Client: My target is the bacterial antitoxin PezA: MAKGIENRARSPPAVFDFATSQIQKHGGTKMYYDLIESGKRIKALRKEHGLTQEQLAEQLGVAANTIARIETGNRGISIDLAIELVVRFETTLDYIFLGRE

My starting antibody Fv is: VH: QVQLQQSGPRLVRPSQTLSLTCAISGDSVSSPVVTWSWIRQSPSRGLEWLGRTYVYYGVYNDYAVSVKSRITVNPDTSRNQFTLQLNSVTPEDTALYYCARFEFDRVSSGKKQIEYWGQGTLVTVSS VL: QSALTQPASVSGSPGQSITISCTGTSSNIEDHKYVNWYQQHPDKAPKVLLYEVSKRASGVSSRFSGSKSGNTASLTISGLQAEDQADYHCSSRDSPNLWVFGGGTKLTVL

A model of the two together, with the target as the first chain:
């Protein structure tokens, strides 16, 4: 489905580490949200919970191709969907987006 | 340190609503990456996870299939507590009820898992 | 009927090893790592012993170990001691957001 710019009544940035994001530009070192690495972490989380892409997609109300594209980094995950993954997999937005524990 | 203190009636008549409260000290019911659960224990069914609530950009709940049509678990930020309401009880709902605090799996990764449980409330459903 | 099947009772003598089984399905035991074990003494709340199949909680003796094969998780207690006499419960995720328990096993130390 559509690229996730749809922001709803949630306050998604509260758990995002904005200080880390600001530091990424400091000192000439580039640190980015890497869609490919984020997708790999999402795939690992899905597999850790014993789910196929189709099963996860059904539970999240999206197409299986959406999960596949997110996991390969061909599509960014929406903030709303990332929050659903946080609560479903008992993880954090920092882990999903940045790989920080 | 975190402590969970339970309260509520110990005798409920069939068809009424069972209501229990779990007061939290040493933590906030709205703390991120933790969940607040109700579990009950009876001789016939052993331990039975009933459901949970947590606050993360809103209120989220997960309920066991066996009670999903009758259960509500609510956080109360102003009183720093969470509640269980179980509607239309029968004698089969007689049990020792616990509240508990669990951390998200990822938050304590590679570290010691710490759980906090309330003292338990024996609720009898009979007429 | 409990979603996870445990023997109702097991017994052993001091110094022996015993194993308690917890059998479920592919979706709640085999396919993921979220299996816990709890010890419960009389009149007390359950206390977590193991999480993620085999990881010991804080302060838990290395005499307690866990494993999983297929749809069955196992708790092994080596070097049985009198204080190990208690009820033991397994729990697992039945889906990412739900939890289920076994029916419990009463361990008697002879």
């Amino acid at each position: 489905m559509a690229k996730g710019i749809e922001n709803r009544a949630r306050s998604p940035p509260a758990v995002f580490d904005f200080a880390t994001s600001q530091i990424q530009k400091h000192g000439g070192t580039k640190m980015y949200y890497d869609l490919i690495e984020s997708g790999k972490r999402i795939k690992a989380l899905r597999k850790e919970h014993g789910l196929t892409q189709e099963q996860l997609a059904e539970q999240l109300g999206v197409a299986a191709n959406t999960i596949a594209r997110i996991e390969t980094g061909n599509r960014g995950i929406s903030i709303d969907l990332a929050i659903e993954l946080v609560v479903r997999f008992e993880t954090t937005l920092d882990y999903i987006f940045l790989g920080r524990e | 340190q975190v402590q969970l203190q339970q309260s509520g009636p110990r005798l409920v008549r069939p068809s009424q609503t069972l209501s229990l409260t779990c007061a939290i000290s040493g933590d906030s019911v709205s703390s991120p990456v933790v969940t607040w659960s109700w579990i009950r224990q009876s001789p016939s069914r052993g331990l039975e996870w009933l459901g949970r609530t947590y606050v993360y950009y809103g209120v989220y709940n997960d309920y066991a299939v066996s009670v999903k049509s009758r259960i509500t678990v609510n956080p109360d930020t102003s009183r720093n507590q969470f509640t269980l309401q179980l509607n239309s009880v029968t004698p089969e709902d007689t049990a020792l009820y616990y509240c508990a605090r669990f951390e998200f799996d990822r938050v304590s990764s590679g570290k010691k898992q710490i759980e906090y449980w309330g003292q338990g409330t024996l609720v009898t459903v009979s007429s | 009927q409990s979603a996870l099947t445990q023997p109702a009772s097991v017994s052993g003598s001091p110094g022996q090893s015993i194993t308690i089984s917890c059998t479920g399905t592919s979706s709640n035991i085999e396919d993921h790592k979220y299996v816990n074990w709890y010890q419960q003494h009389p009149d007390k709340a359950p206390k977590v012993l193991l999480y993620e199949v085999s990881k010991r909680a804080s302060g838990v003796s290395s005499r307690f170990s866990g494993s999983k094969s297929g749809n069955t998780a196992s708790l092994t207690i080596s070097g049985l001691q009198a204080e190990d006499q208690a009820d033991y419960h397994c729990s697992s995720r039945d889906s990412p957001n739900l939890w289920v328990f076994g029916g419990g096993t009463k361990l008697t130390v002879l």

Where do they meet?

Consultant: All structures and binding effects here are computed predictions, not laboratory measurements. Numbering runs sequentially along each chain.

The heavy-chain CDR-H2 loop covers a hydrophobic helical patch formed by target Ile83, Val86 and Val87. Next to it, target Glu90 sits in a loop, forming salt bridges with heavy-chain Arg52 and light-chain Arg93 and backbone hydrogen bonds with CDR-H3. Light-chain CDR-L1 meets target Glu48 and His49 on another helix, while CDR-L3 reaches target Arg88.

Client: Heavy-chain Tyr57 rests on target Ile83. Heavy-chain Arg106 bonds to target Glu90's backbone, touches Thr91 and Tyr95, and pairs with Glu101. Should I worry about combining Tyr57 to Met with Arg106 to Asn?

Consultant: Yes, binding is predicted to worsen, and no reliable pose emerges. Asparagine lacks arginine's reach and charge, a plausible cause, though either replacement could contribute.

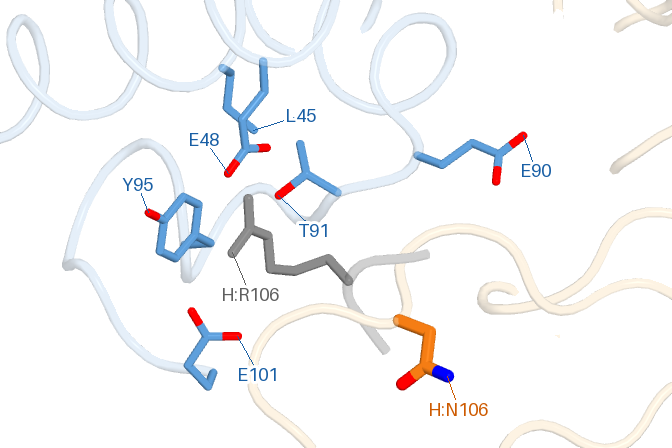
Heavy-chain Arg106 to Asn overlaid on the earlier pose, with the old side chain gray, the new one orange, and target residues including Glu90, Tyr95 and Glu101 blue. Dashes in these pictures mark polar contacts in a single prediction; some don't hold up in repeat predictions, and the text doesn't count them.

Client: Light-chain Tyr34 hydrogen-bonds to target Glu48 and leans on His49. Is the Tyr34 to Pro mutant a worse binder than the start?

Consultant: Yes, it is predicted to be worse, with its placement uncertain. Proline removes the aromatic ring and may also distort the loop.

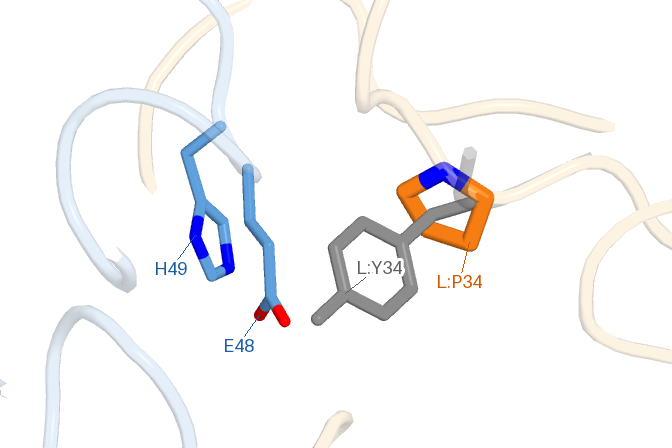
Light-chain Tyr34 to Pro overlaid on the earlier pose, with target Glu48 and His49.

Client: Heavy-chain Tyr60 lies against target Val87. Were the binder to carry Tyr60 to Phe, how would it fare?

Consultant: It is expected to match the start, which stays in place. Phenylalanine keeps that contact, suggesting the hydroxyl is dispensable. Light-chain Arg93 gains a hydrogen bond to target His49 without evident benefit.

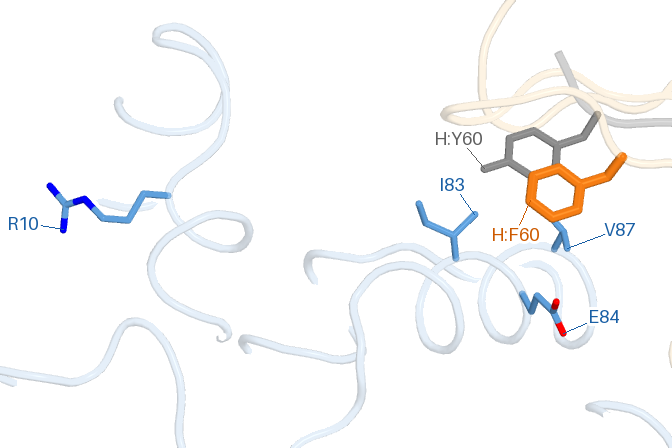
Heavy-chain Tyr60 to Phe, with target Ile83, Glu84 and Val87.

Client: Light-chain Asp31 grazes target Lys47, Glu48 and Gly50, beside light-chain Tyr34's hold on Glu48 and His49. Does Asp31 to Phe with Tyr34 to His help or hurt?

Consultant: Neither, by prediction, so the pair is not kept. Phe31 makes a backbone hydrogen bond with target Gly50, and His34 still touches His49 but loses the Glu48 bond. Contacts with target Ile83 and Arg88 also drop away, so gains and losses may cancel.

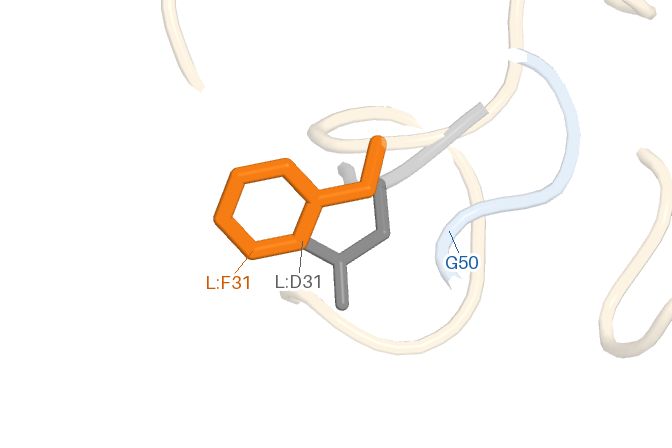
Light-chain Asp31 to Phe, with target Gly50.

Client: Light-chain Lys33 forms a salt bridge with target Glu48, which light-chain Tyr34 also holds. With Lys33 to Asn and Tyr34 to Ser, would binding get stronger?

Consultant: No, it is predicted to weaken, and the pose is unresolved. Losing both charge and ring probably loosens this site, though their effects cannot be separated here.

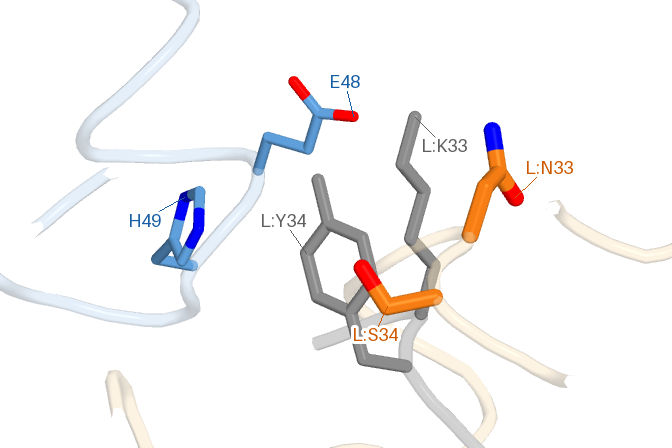
Light-chain Lys33 to Asn and Tyr34 to Ser, with target Glu48 and His49.

Client: Back to heavy-chain Tyr60, on target Val87. Should I worry that Tyr60 to His might wreck binding?

Consultant: No, predicted binding is about unchanged, and tyrosine stays. Histidine also covers Val87, so various flat rings seem to serve.

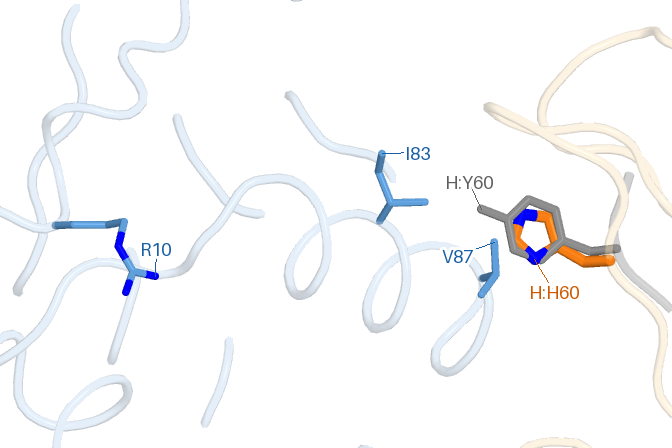
Heavy-chain Tyr60 to His, with target Ile83 and Val87.

Client: Heavy-chain Arg106 spans target Glu90, Thr91, Tyr95 and Glu101. Is Arg106 to Leu alone worse than the start?

Consultant: Yes, computed binding is worse, with no dependable pose. Leucine cannot pair with Glu101, which suggests that hydrophobic bulk is not enough here.

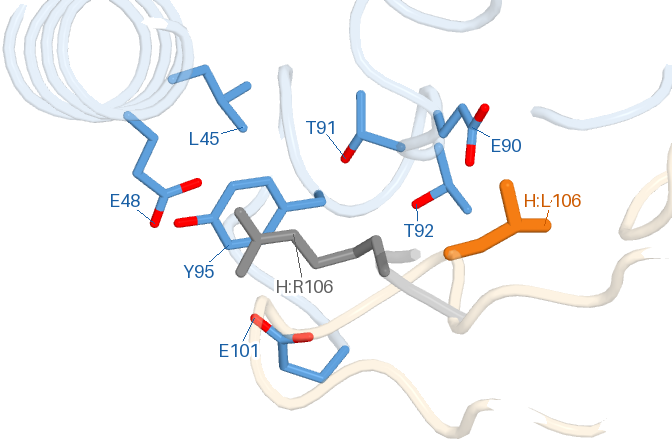
Heavy-chain Arg106 to Leu overlaid on the earlier pose, with target Glu90, Tyr95 and Glu101.

Client: Heavy-chain Phe104, in CDR-H3, presses against target Val86, Val87 and Glu90. How would Phe104 to Leu fare?

Consultant: Likely worse than the start, according to a prediction that leaves the contacts unclear. Leucine is hydrophobic too, so the ring's broad, flat shape probably matters.

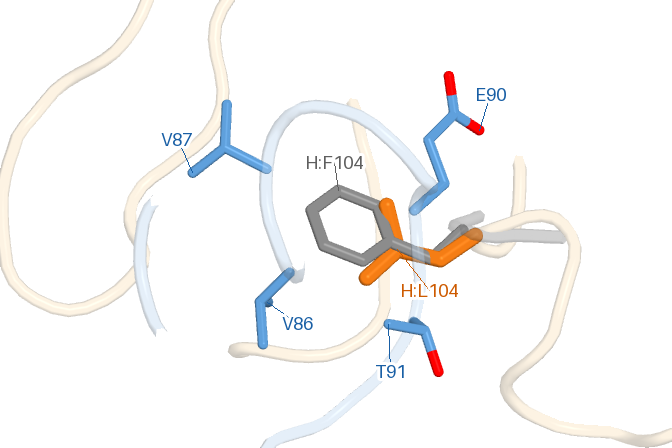
Heavy-chain Phe104 to Leu, with target Val86, Val87 and Glu90.

Client: Heavy-chain Asp105 hydrogen-bonds through its backbone to target Glu90, with their acidic groups close together. Does Asp105 to Phe help or hurt?

Consultant: It is predicted to help, making this the best design so far. Phe105 lies against Glu90 and keeps a backbone hydrogen bond to it, probably while relieving repulsion between like charges. Heavy-chain Arg106 now reaches target Leu45, though heavy-chain Phe104 leaves target Val87 and light-chain Pro96 leaves target Arg88.

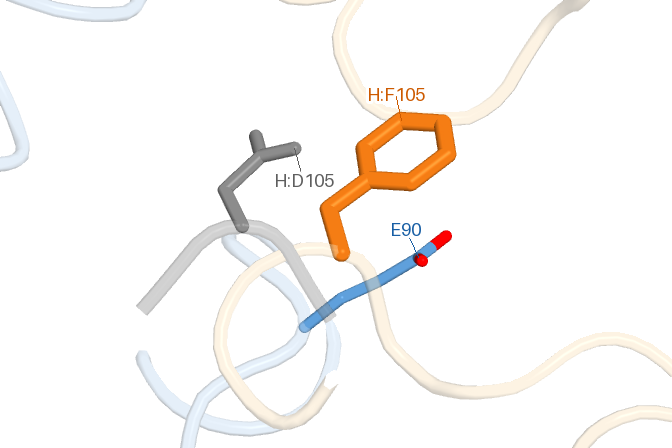
Heavy-chain Asp105 to Phe, with target Glu90.

Client: On that design, take light-chain Lys33, the salt-bridge partner of target Glu48. Would Lys33 to Tyr strengthen binding?

Consultant: No, modelled binding weakens sharply, and no pose is convincing. A neutral ring presumably cannot stand in for a flexible, positive side chain beside that acid.

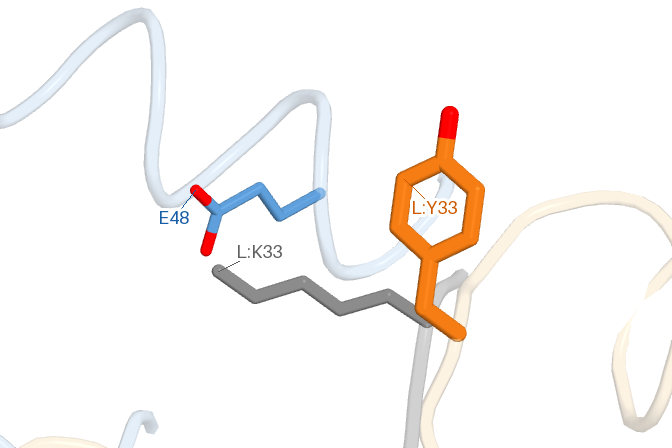
Light-chain Lys33 to Tyr, with target Glu48.

Client: Heavy-chain Phe104 now sits on target Glu90 and Thr91. Should I be worried about Phe104 to Met?

Consultant: Yes, binding is predicted to be far worse, without a trustworthy pose. As with leucine, a nonaromatic side chain seems a poor substitute for the ring.

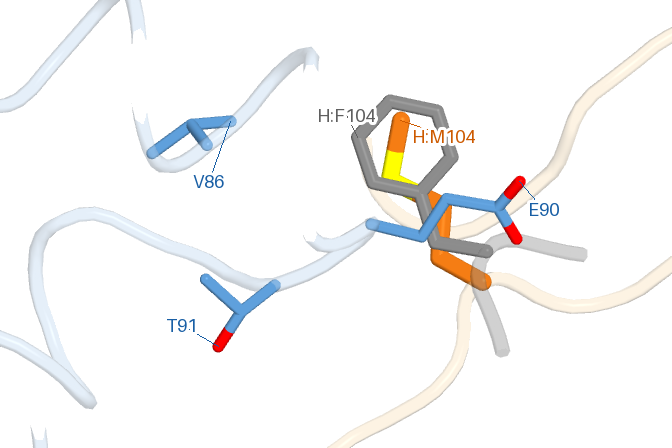
Heavy-chain Phe104 to Met, with target Val86, Glu90 and Thr91.

Client: Heavy-chain Tyr56 covers target Val86 and Val87. Is the Tyr56 to Trp mutant worse than the best design so far?

Consultant: Yes, it is expected to bind worse. Its contacts are uncertain, but the larger ring may crowd the target helix.

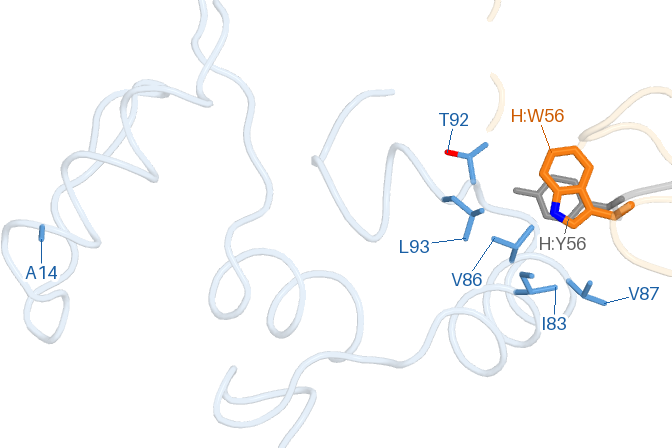
Heavy-chain Tyr56 to Trp, with target Ile83, Val86 and Val87.

Client: With heavy-chain Tyr56 on those valines and heavy-chain Phe105 on target Glu90, how would Tyr56 to Leu plus Phe105 to Leu fare?

Consultant: Far better, by prediction, so both carry forward. The pose shifts: Leu56 only brushes the valines, heavy-chain Tyr54 leaves target Val87, and Leu105 preserves the Glu90 contacts. Smaller side chains may let the antibody settle better, but the contacts do not explain the gain, and neither replacement can be credited alone.

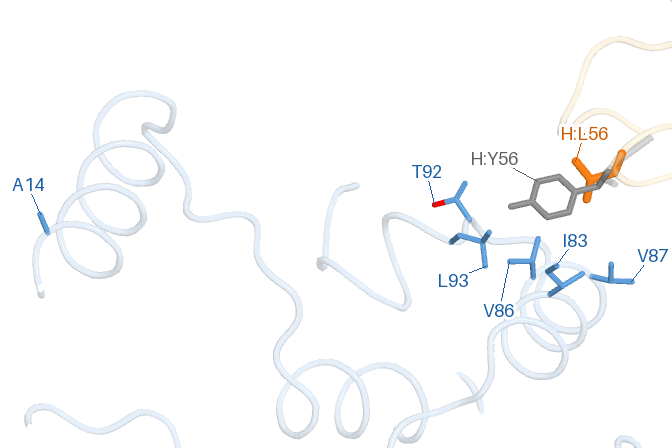
Heavy-chain Tyr56 to Leu, with target Ile83, Val86 and Val87.

Client: Light-chain Pro96, in CDR-L3, now just skims target Gln59. Does Pro96 to Leu help or hurt?

Consultant: It helps predicted binding and is kept. Leu96 itself only grazes target Gln59 and Arg88. However, light-chain His32 and Ser95 gain hydrogen bonds to target His49 and Gln59 respectively, and light-chain Tyr34 settles against target Glu48. Removing proline's backbone constraint may let these neighbors fit better.

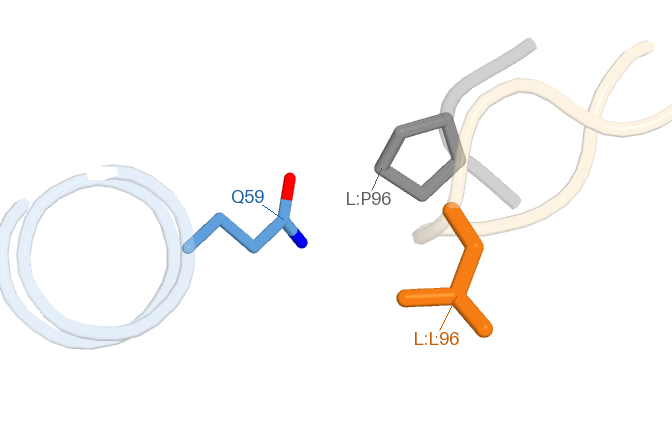
Light-chain Pro96 to Leu, with target Gln59.

Client: Light-chain Tyr34 now lies against target Glu48 and His49, still hydrogen-bonded to Glu48. Would Tyr34 to Asn make binding stronger?

Consultant: No, it is predicted to become much weaker. Asn34 makes no lasting contact, heavy-chain Arg106 loses target Leu45 and Glu48, and light-chain Asp31 touches target Gly50 without its backbone bond. The ring appears to support the surrounding interface.

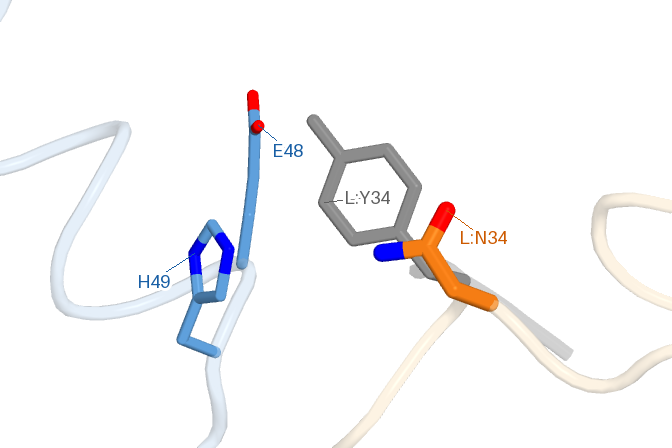
Light-chain Tyr34 to Asn, with target Glu48 and His49.

Client: Light-chain Asp31 bonds to target Gly50's backbone, and light-chain Lys33 holds target Glu48 by backbone bond and salt bridge. Should Asp31 to Asn with Lys33 to Asn worry me?

Consultant: Yes, binding is predicted to worsen. Asn31 merely rests on Gly50, Asn33 hardly reaches Glu48, and hydrogen bonds to target His49 and Tyr95 disappear elsewhere. Losing lysine's charge fits the earlier mutants, though this pair does not isolate it.

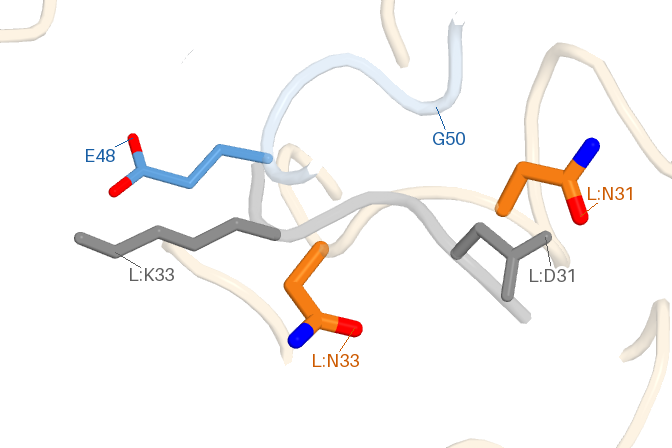
Light-chain Asp31 to Asn and Lys33 to Asn, with target Glu48 and Gly50.

Client: Heavy-chain Tyr57 touches target Ile83, and light-chain Tyr34 holds target Glu48 and His49. Is Tyr57 to Phe with Tyr34 to Thr worse than the best design so far?

Consultant: Yes, far worse in the prediction. Phe57 adds contacts with target Val86 and Leu93, but Thr34 has no stable partner, and CDR-L1 loses hydrogen bonds to the target backbone from Glu48 to Gly50. The missing light-chain ring is the likelier cause, given Tyr34 to Asn.

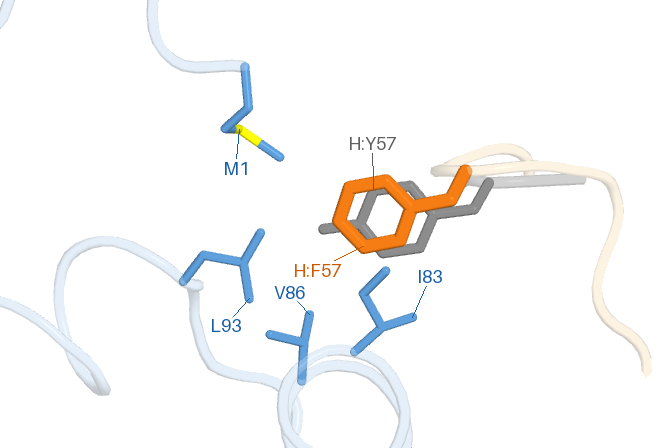
Heavy-chain Tyr57 to Phe, with target Ile83, Val86 and Leu93.

Client: Heavy-chain Arg106 now bridges target Glu48 and Glu101 and touches Leu45, Glu90, Thr91 and Tyr95. Light-chain Arg93 pairs with target Glu90. How would Arg106 to Ser plus Arg93 to Thr fare?

Consultant: Binding is expected to be far worse. Ser106 still bonds to Glu90's backbone and touches Thr91, while Thr93 only brushes target His49. Both arginines' salt bridges vanish, which probably explains the drop.

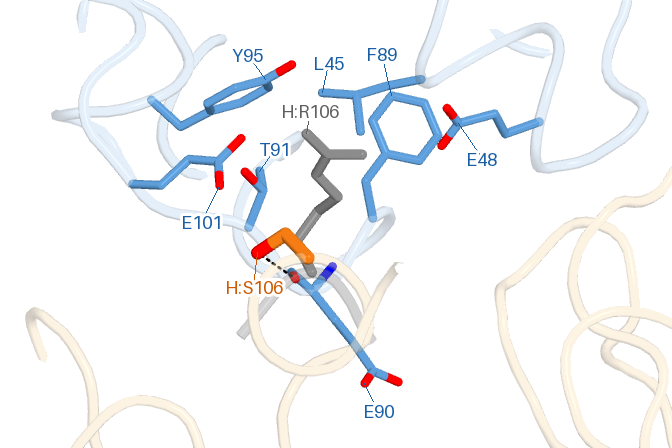
Heavy-chain Arg106 to Ser, with target Glu48, Glu90, Tyr95 and Glu101.

Client: Which design comes out best overall?

Consultant: The one with heavy-chain Tyr56 to Leu, heavy-chain Asp105 to Leu and light-chain Pro96 to Leu. It is predicted to bind far better than the start, with a confidently modelled interface: VH: QVQLQQSGPRLVRPSQTLSLTCAISGDSVSSPVVTWSWIRQSPSRGLEWLGRTYVLYGVYNDYAVSVKSRITVNPDTSRNQFTLQLNSVTPEDTALYYCARFEFLRVSSGKKQIEYWGQGTLVTVSS VL: QSALTQPASVSGSPGQSITISCTGTSSNIEDHKYVNWYQQHPDKAPKVLLYEVSKRASGVSSRFSGSKSGNTASLTISGLQAEDQADYHCSSRDSLNLWVFGGGTKLTVL

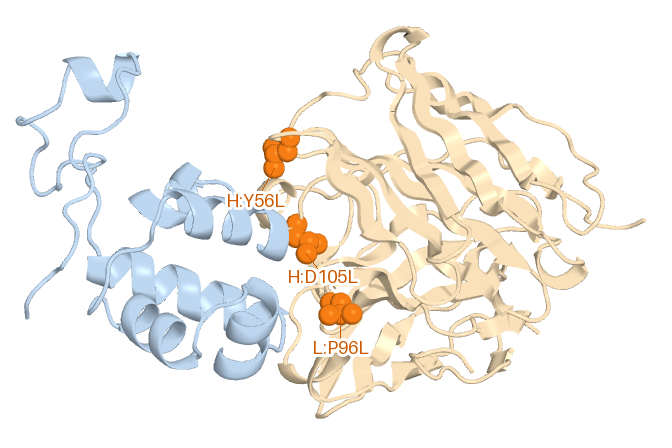
The whole final complex, with the target pale blue, the binder pale orange, and side chains that differ from the start as orange spheres.

Client: So what does this target want from a binder?

Consultant: The predictions favor positive side chains facing its glutamates: heavy-chain Arg106 between target Glu48 and Glu101, and light-chain Lys33 at Glu48. Heavy-chain Arg52 and light-chain Arg93 pair with target Glu90, though neither is tested alone. Aromatic rings are favored at heavy-chain Phe104 and light-chain Tyr34, while heavy-chain position 60 accepts tyrosine, phenylalanine or histidine.

They also favor an uncharged, hydrophobic residue at heavy-chain 105, leucine at heavy-chain 56 when paired with Leu105, and leucine over proline at light-chain 96. They argue against an acid beside target Glu90, tryptophan at heavy-chain 56, neutralizing the salt-bridge residues, and trading the rings at heavy-chain 104 or light-chain 34 for nonaromatic side chains.